The target is an RNase H type-1 domain-containing protein from Gossypium (cotton).

Target sequence: MVSDMNQSVPEIGWVKLNTDDVVSLSSYLATIGGVIRDEDGNWLCGYAMILERDEVFRTEARSMLEGLRLAWEKRYRQVELESDNALLVELILSSKLIDSPLMEIRAIHTLLQRNWKVRICHIRRDHNAVTDFIAK

Starting minibinder sequence: MRLRAELRGNSLLIIVDGEDGPGAARDIFSILREIQRRHARNPERYRSNRELAEALAEIARRARSARELVRELRRYAERLA

Co-folded model of the target and the binder:
Amino acid sequence: MVSDMNQSVPEIGWVKLNTDDVVSLSSYLATIGGVIRDEDGNWLCGYAMILERDEVFRTEARSMLEGLRLAWEKRYRQVELESDNALLVELILSSKLIDSPLMEIRAIHTLLQRNWKVRICHIRRDHNAVTDFIAK
Amino acid sequence: MRLRAELRGNSLLIIVDGEDGPGAARDIFSILREIQRRHARNPERYRSNRELAEALAEIARRARSARELVRELRRYAERLA
């Protein structure tokens, strides 16, 4: 019975990654950021980035990409990414990522192919833990 | 506490982890947003994200702690008033 040994890879040891962005239409800049918390909600690390303004969708994808890169660099190998952008989550879970015209989406796909477990979940914005970290 | 500032292309990434906790990270994110807002009011100051990223990276390279970085970023933002 092989499945019993693999079932021992539980929710324990999972970190949660929450991402967000702020885009101003009157500026050539956007700010992205995110937080990584353990499964109990304790803060582990965070990031912030100033980058060139782009479409909101691409900017959110970039925030997701940088958050996943940080999680990998920190050696977290069981990551639950929570995003309040349902369309982006749907796109990332799609089998057509390789052909995406967006560099950020292709980079995310490449990163997800590494040897780790990543779950990508849509959540409501009022449940996004990043709002406690990135005050409005 | 480990503070890192990295240029990624024309962008500046700041990472905060360790014992300082979310307070330092929150302060850094907040002041970067304020800098962004002030640049939105004065778009002629920088023609590209790279010029801003380089200016902020220089500040971050000199900072010896997250607290010093927050303080220096606030001084920078005040000059943008």

All structures and outcomes here are computed, and none has been confirmed by experiment.

## Design 1

The binder receives phenylalanine in place of Val16 and aspartate in place of Pro22. According to the prediction, it holds the target about as well as before. Phe16 keeps its backbone hydrogen bond to target Gly46 and adds contacts from Trp43 to Ala48. Asp22 trades contact with target Trp43 for a salt bridge to Arg37. The starting sequence remains the working design.

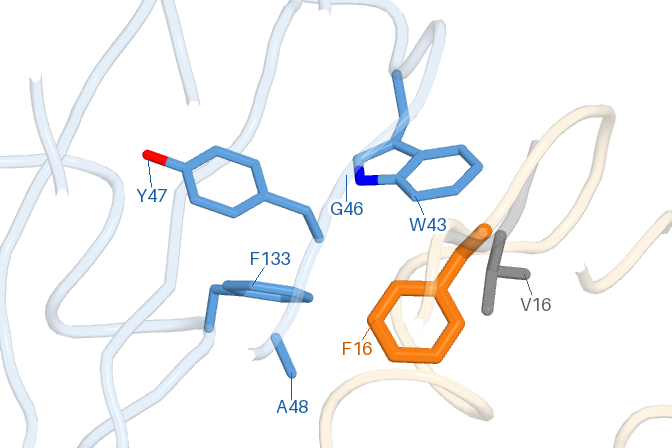
Phenylalanine (orange) in place of Val16 (gray), with target Trp43, Gly46, Tyr47 and Ala48 (blue). Throughout, dashed lines are the polar contacts of just the one model drawn; only those that persist from model to model count as bonds in the text.

## Design 2

With threonine in place of Ile15 and arginine in place of Ala40, predicted binding weakens, and neither is kept. Ile15 rests against target Leu70, which the smaller, more polar threonine only grazes. Arg40 meets target Leu25 and Ser26 instead of Ser27. The lost hydrophobic contact is a plausible cause, though either replacement could be responsible.

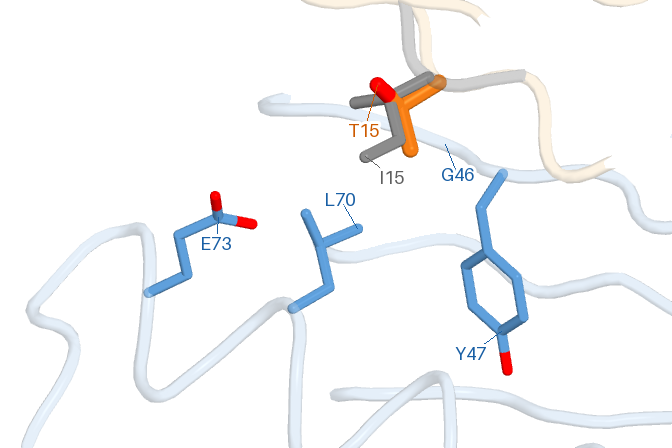
Threonine in place of Ile15, near target Tyr47 and Leu70.

## Design 3

Valine in place of Gln36 and glutamine in place of Asn49 leave predicted affinity about as it is. Gln36, in the binder's first helix, hydrogen-bonds to target Leu29 and Thr31. Valine cannot make these bonds but lies against Leu25, Leu29 and Ile50, which may compensate. Gln49 retains target Leu29 and loses Glu52. The working design stands.

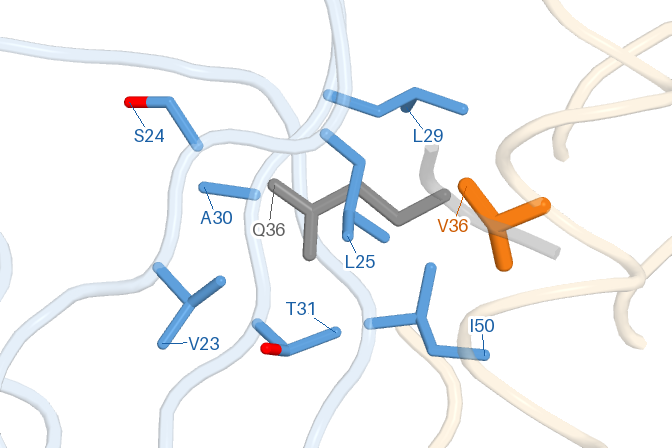
Valine in place of Gln36, with target Leu25, Leu29, Thr31 and Ile50.

## Design 4

Judged against the working design, aspartate in place of Ser11 and valine in place of Ile15 confer little change in modelled binding. On the binder's second strand, Asp11 keeps target Met49 and Leu51 and adds a salt bridge to Arg62, without evident benefit. Val15 still reaches target Leu70, suggesting that a smaller hydrophobic residue suffices. Neither is adopted.

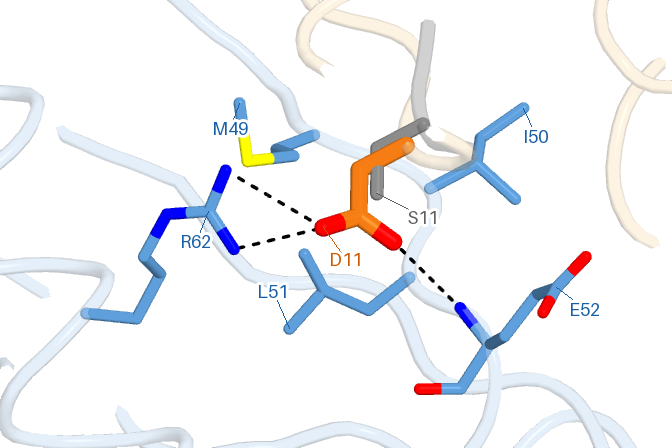
Aspartate in place of Ser11, with target Met49, Leu51 and Arg62.

## Design 5

According to the prediction, glutamine in place of His39 and phenylalanine in place of Asn49 make the binder no better or worse at holding the target. Gln39 touches target Leu29, as histidine does. Phe49, in the second helix, adds target Ile50 and Leu51 to its existing neighbors, so a broader contact need not be an improvement. The pair is set aside.

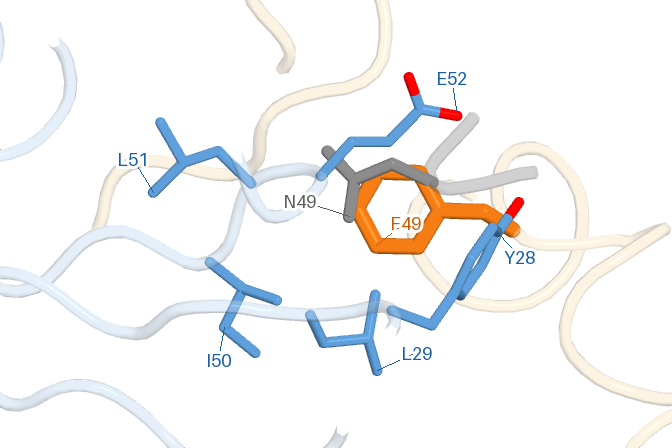
Phenylalanine in place of Asn49, with target Leu29, Ile50, Leu51 and Glu52.

## Design 6

The variant with valine in place of Leu13 and isoleucine in place of Phe29 is expected to bind less well, and is dropped. On the strand, Val13 keeps target Met49 but no longer reaches Tyr47. On the helix, Ile29 keeps target Ala48 and Ile134 but loses Gly33. Both side chains shrink, and the reduced hydrophobic coverage at either site could explain the decline.

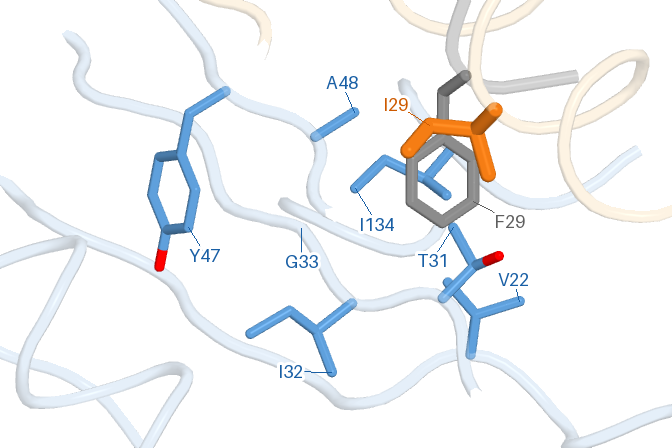
Isoleucine in place of Phe29, with target Gly33, Ala48 and Ile134.

## Design 7

Phenylalanine in place of Ala25 and leucine in place of Arg47 improve predicted affinity, and this becomes the working design. Ala25, in the first helix, touches only target Trp43, whereas the ring also covers Gly46, Tyr47 and Ile134. Since glycine has no side chain, it can leave room for a ring to settle against a strand. Binder Gly18 also gains a hydrogen bond to Trp43. Loop position 47 makes no lasting contact with either residue, so Phe25 is the likelier contributor, although it is not tested alone.

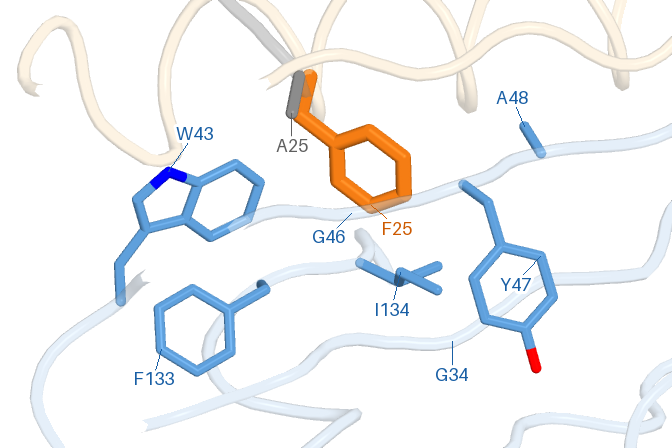
Phenylalanine in place of Ala25, with target Trp43, Gly46, Tyr47 and Ile134.

## Design 8

Against the new working design, leucine in place of Phe29 and lysine in place of Arg45 confer about the same computed binding. Leu29 gives up target Thr31, Ile32, Ala48 and Ile134 for Phe133, while binder position 45 stays off the interface. An aromatic ring at position 29 thus appears dispensable here. Neither replacement is retained.

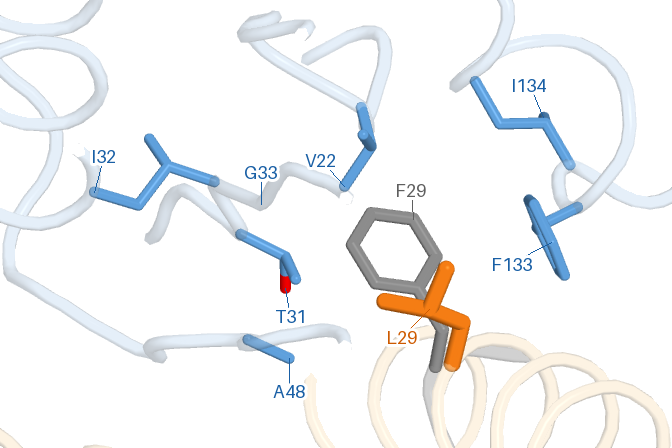
Leucine in place of Phe29, with target Thr31, Ile32, Phe133 and Ile134.

## Design 9

According to the prediction, alanine in place of Leu13 and proline in place of Phe25 make the binder far worse at holding the target. Both lose target Tyr47: Ala13 retains only Met49, and Pro25 only Trp43. Binder Gly18 loses its hydrogen bond too. Proline can disturb a helix, which may compound the loss of hydrophobic surface. The working design is unchanged.

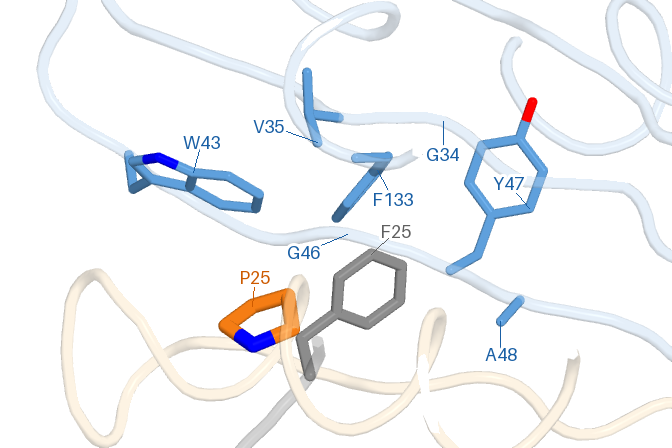
Proline in place of Phe25, with target Trp43, Gly46 and Tyr47.

## Design 10

The variant with proline in place of Phe25 and tyrosine in place of Phe29 is predicted to bind more weakly, and is discarded. Tyr29 preserves the contacts of phenylalanine and adds target Gly33. Pro25 again touches only target Trp43, and the bond from binder Gly18 again disappears. The repetition points toward proline, though tyrosine's effect is not isolated.

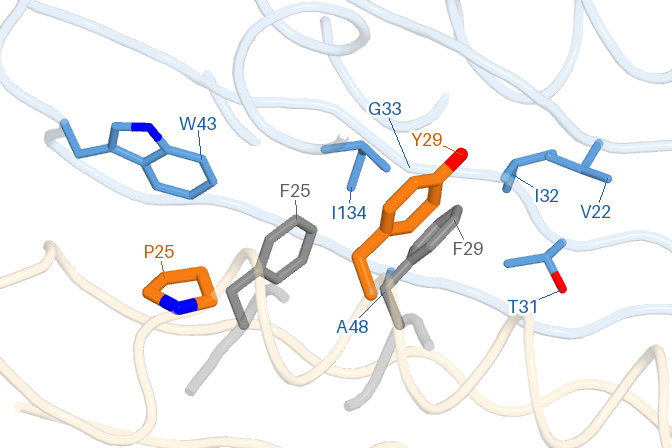
Proline in place of Phe25 and tyrosine in place of Phe29, with target Gly33, Trp43 and Ile134.

## Design 11

Valine in place of Ile15 and phenylalanine in place of Arg50 leave expected affinity essentially unchanged. Val15 once more maintains contact with target Leu70, while position 50, in the binder's second helix, engages the target with neither side chain. Neither is carried forward.

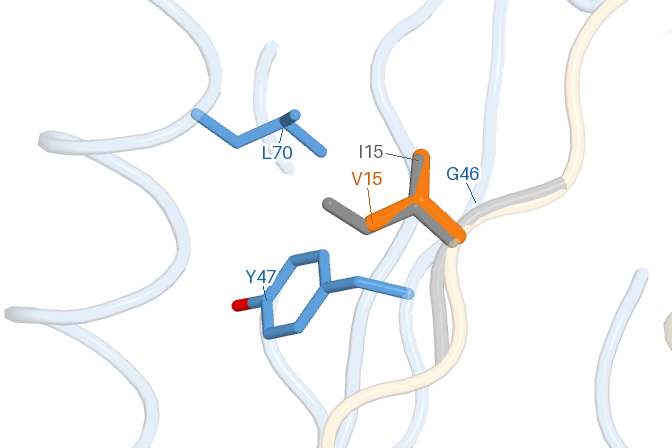
Valine in place of Ile15, near target Leu70.

## Design 12

Relative to the working design, threonine in place of Val16 and aspartate in place of Phe29 confer greatly diminished binding in the model. Thr16 keeps the backbone bond to target Gly46 but loses Trp43. Asp29 hydrogen-bonds to the backbone of target Ala135 while abandoning Thr31, Ile32 and Ala48. One bond probably cannot repay the cost of stripping water from a charge in these largely nonpolar surroundings, though threonine may share the blame. Both are rejected.

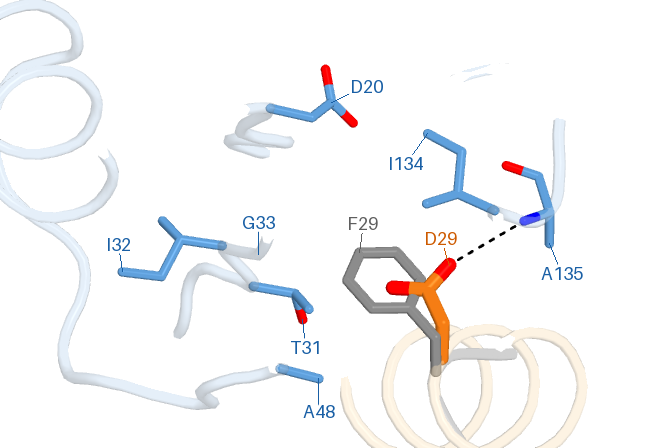
Aspartate in place of Phe29, with target Thr31, Ala48, Ile134 and Ala135.

## Design 13

According to the prediction, serine in place of Met1 and arginine in place of Tyr46 make the binder better at holding the target, and both enter the working design. Neither position has a stable target contact before or after. Elsewhere, binder Arg26 gains target Ile134 and binder Asn49 loses target Glu52. These contacts do not explain the improvement.

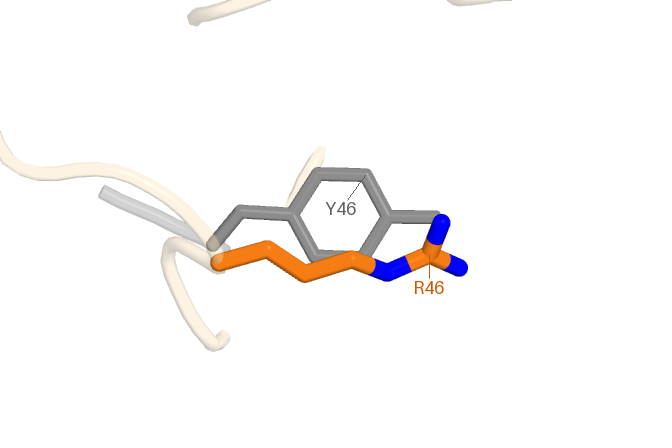
Arginine in place of Tyr46, with no target residue close enough to draw.

## Design 14

The variant with valine in place of Arg8 and lysine in place of Leu12 is expected to bind much less well, and is not kept. On the first strand, Val8 touches target Met49 but forfeits the salt bridge to Glu66. Lys12 loses the backbone hydrogen bond to target Ile50. Lysine has the same backbone groups as leucine, so the strand has presumably shifted, and either replacement could be responsible.

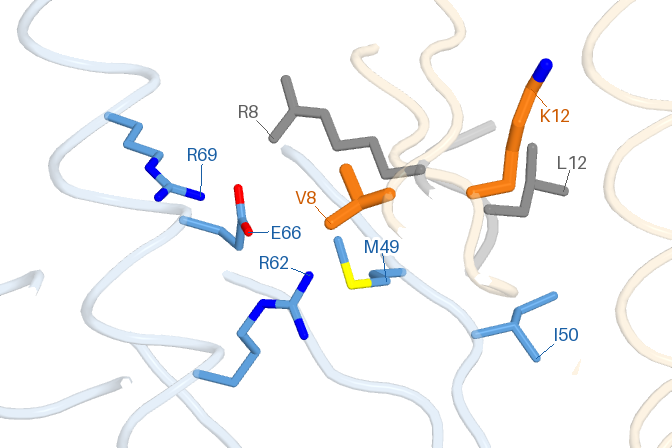
Valine in place of Arg8 and lysine in place of Leu12, with target Met49, Ile50 and Glu66.

## Design 15

Phenylalanine in place of Val16 and phenylalanine in place of Arg37 weaken predicted affinity, and both are dropped. Phe16 makes the same contacts as in Design 1, where it is tolerated, but binder Phe25 now also occupies the patch around target Trp43 and Tyr47. The rings may compete for space. Alternatively, the cost may lie with binder Phe37, which loses arginine's slight contact with target Leu25.

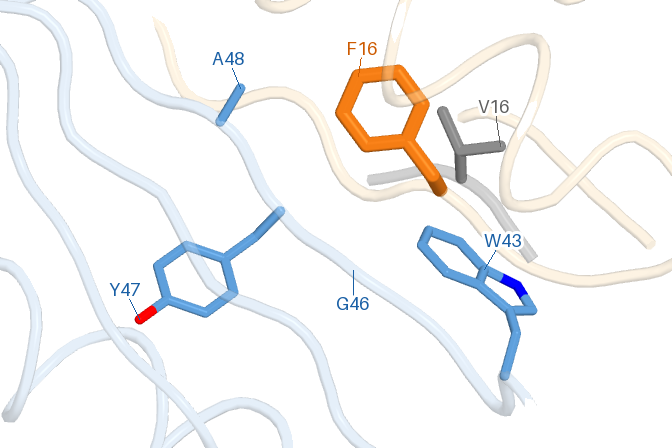
Phenylalanine in place of Val16, with target Trp43, Gly46, Tyr47 and Ala48.

## Design 16

Compared with the working design, glycine in place of Ser11 and alanine in place of Gly18 confer improved computed binding, and both are adopted. Gly11 only brushes target Met49 and Leu51, but neighboring binder Asn10 gains a backbone hydrogen bond to target Glu52. Ala18 forms backbone bonds to target Trp43 and Leu44. The pairing of binder and target strands thus lengthens at both ends, a likely source of the gain.

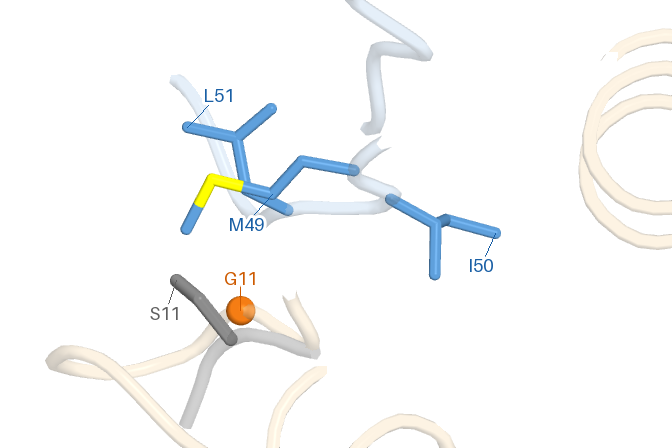
Glycine in place of Ser11, with target Met49, Ile50 and Leu51.

## Design 17

According to the prediction, arginine in place of Gly21 and tryptophan in place of Gln36 greatly loosen the binder's hold. Arg21 loses glycine's faint contact with target Trp43. Trp36 lies against target Leu29 and Ile50 without glutamine's bonds to Val22 and Thr31, and binder Asn10 loses its backbone bond. Valine at 36 also lacks glutamine's bonds yet is tolerated, so tryptophan's bulk or the loss of a flexible loop glycine is the likelier cause. The working design stands.

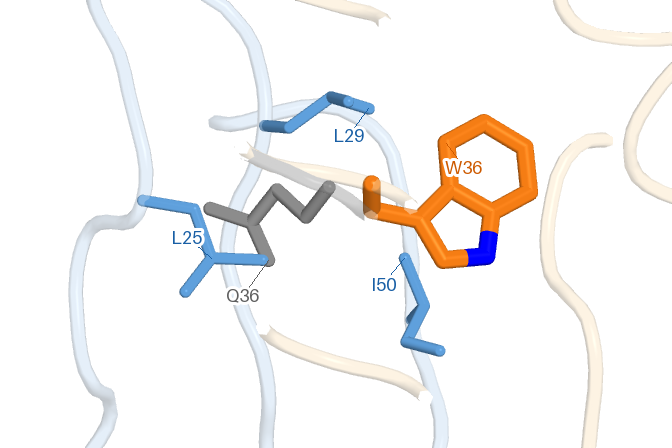
Tryptophan in place of Gln36, with the old binder laid onto the new pose beside target Leu25, Leu29 and Ile50.

## Design 18

The variant with lysine in place of Ile14 and aspartate in place of Asn49 is predicted to bind far more weakly, and is discarded. Lys14 keeps the backbone bond to target Ala48, but puts a charge in a hydrophobic stretch and may disturb the binder's core. Asp49 bonds to target Ser27 but leaves Leu29 and Glu52, possibly repelled by the glutamate. Binder Arg4 also loses its salt bridge to target Glu73.

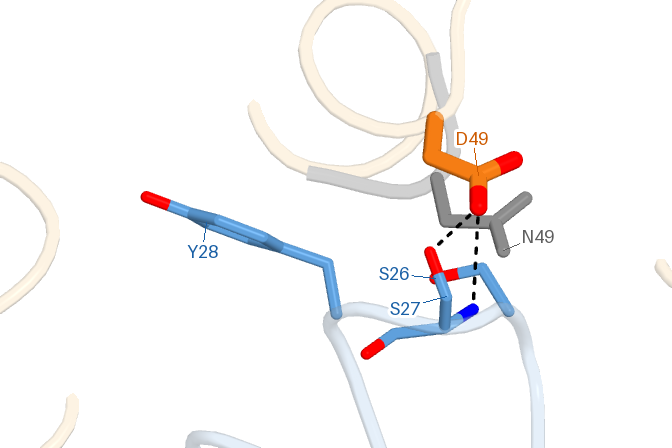
Aspartate in place of Asn49, with the old binder laid onto the new pose beside target Ser26, Ser27 and Tyr28.

## The final design

Design 16 is the best overall, with a confidently modelled interface and far better predicted binding than the start. It carries Ser1, Gly11, Ala18, Phe25, Arg46 and Leu47.

Final sequence: SRLRAELRGNGLLIIVDAEDGPGAFRDIFSILREIQRRHARNPERRLSNRELAEALAEIARRARSARELVRELRRYAERLA

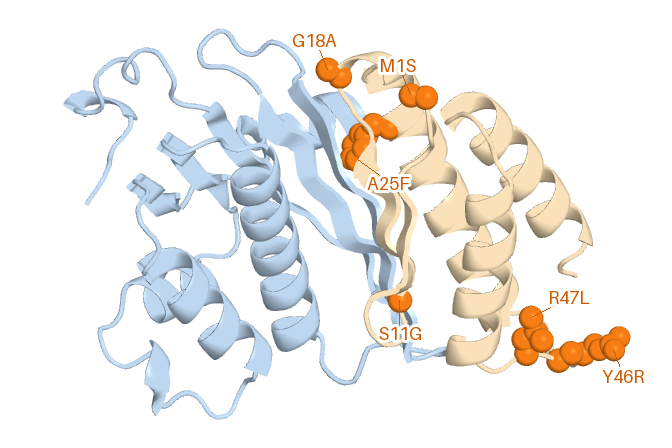
The final complex, with the target pale blue, the binder pale orange and side chains that differ from the start as orange spheres.

## What the target favors

The predictions favor extended backbone pairing, with binder positions 10, 12, 14, 16 and 18 bonded to target Glu52, Ile50, Ala48, Gly46 and Leu44. Hydrophobic side chains suit this strand: leucine at 13 against target Tyr47 and Met49, and isoleucine or valine at 15 against Leu70. Alongside it, binder Arg4, Arg8 and Asp17 complement target Glu73, Glu66 and Lys74.

On the first helix, the predictions favor phenylalanine at 25 beside target Trp43 and Tyr47, and phenylalanine or leucine at 29 near target Phe133 and Ile134. Position 36 accepts glutamine or valine, and position 49 in the second helix accepts several uncharged residues.

The replacements to avoid, with the caution that each is tested alongside another, are charges at 12, 14, 29 and 49, shorter side chains at 13, threonine at 15 or 16, proline at 25, a second ring at 16 beside Phe25, tryptophan at 36, and the loss of Arg8 or Gly21.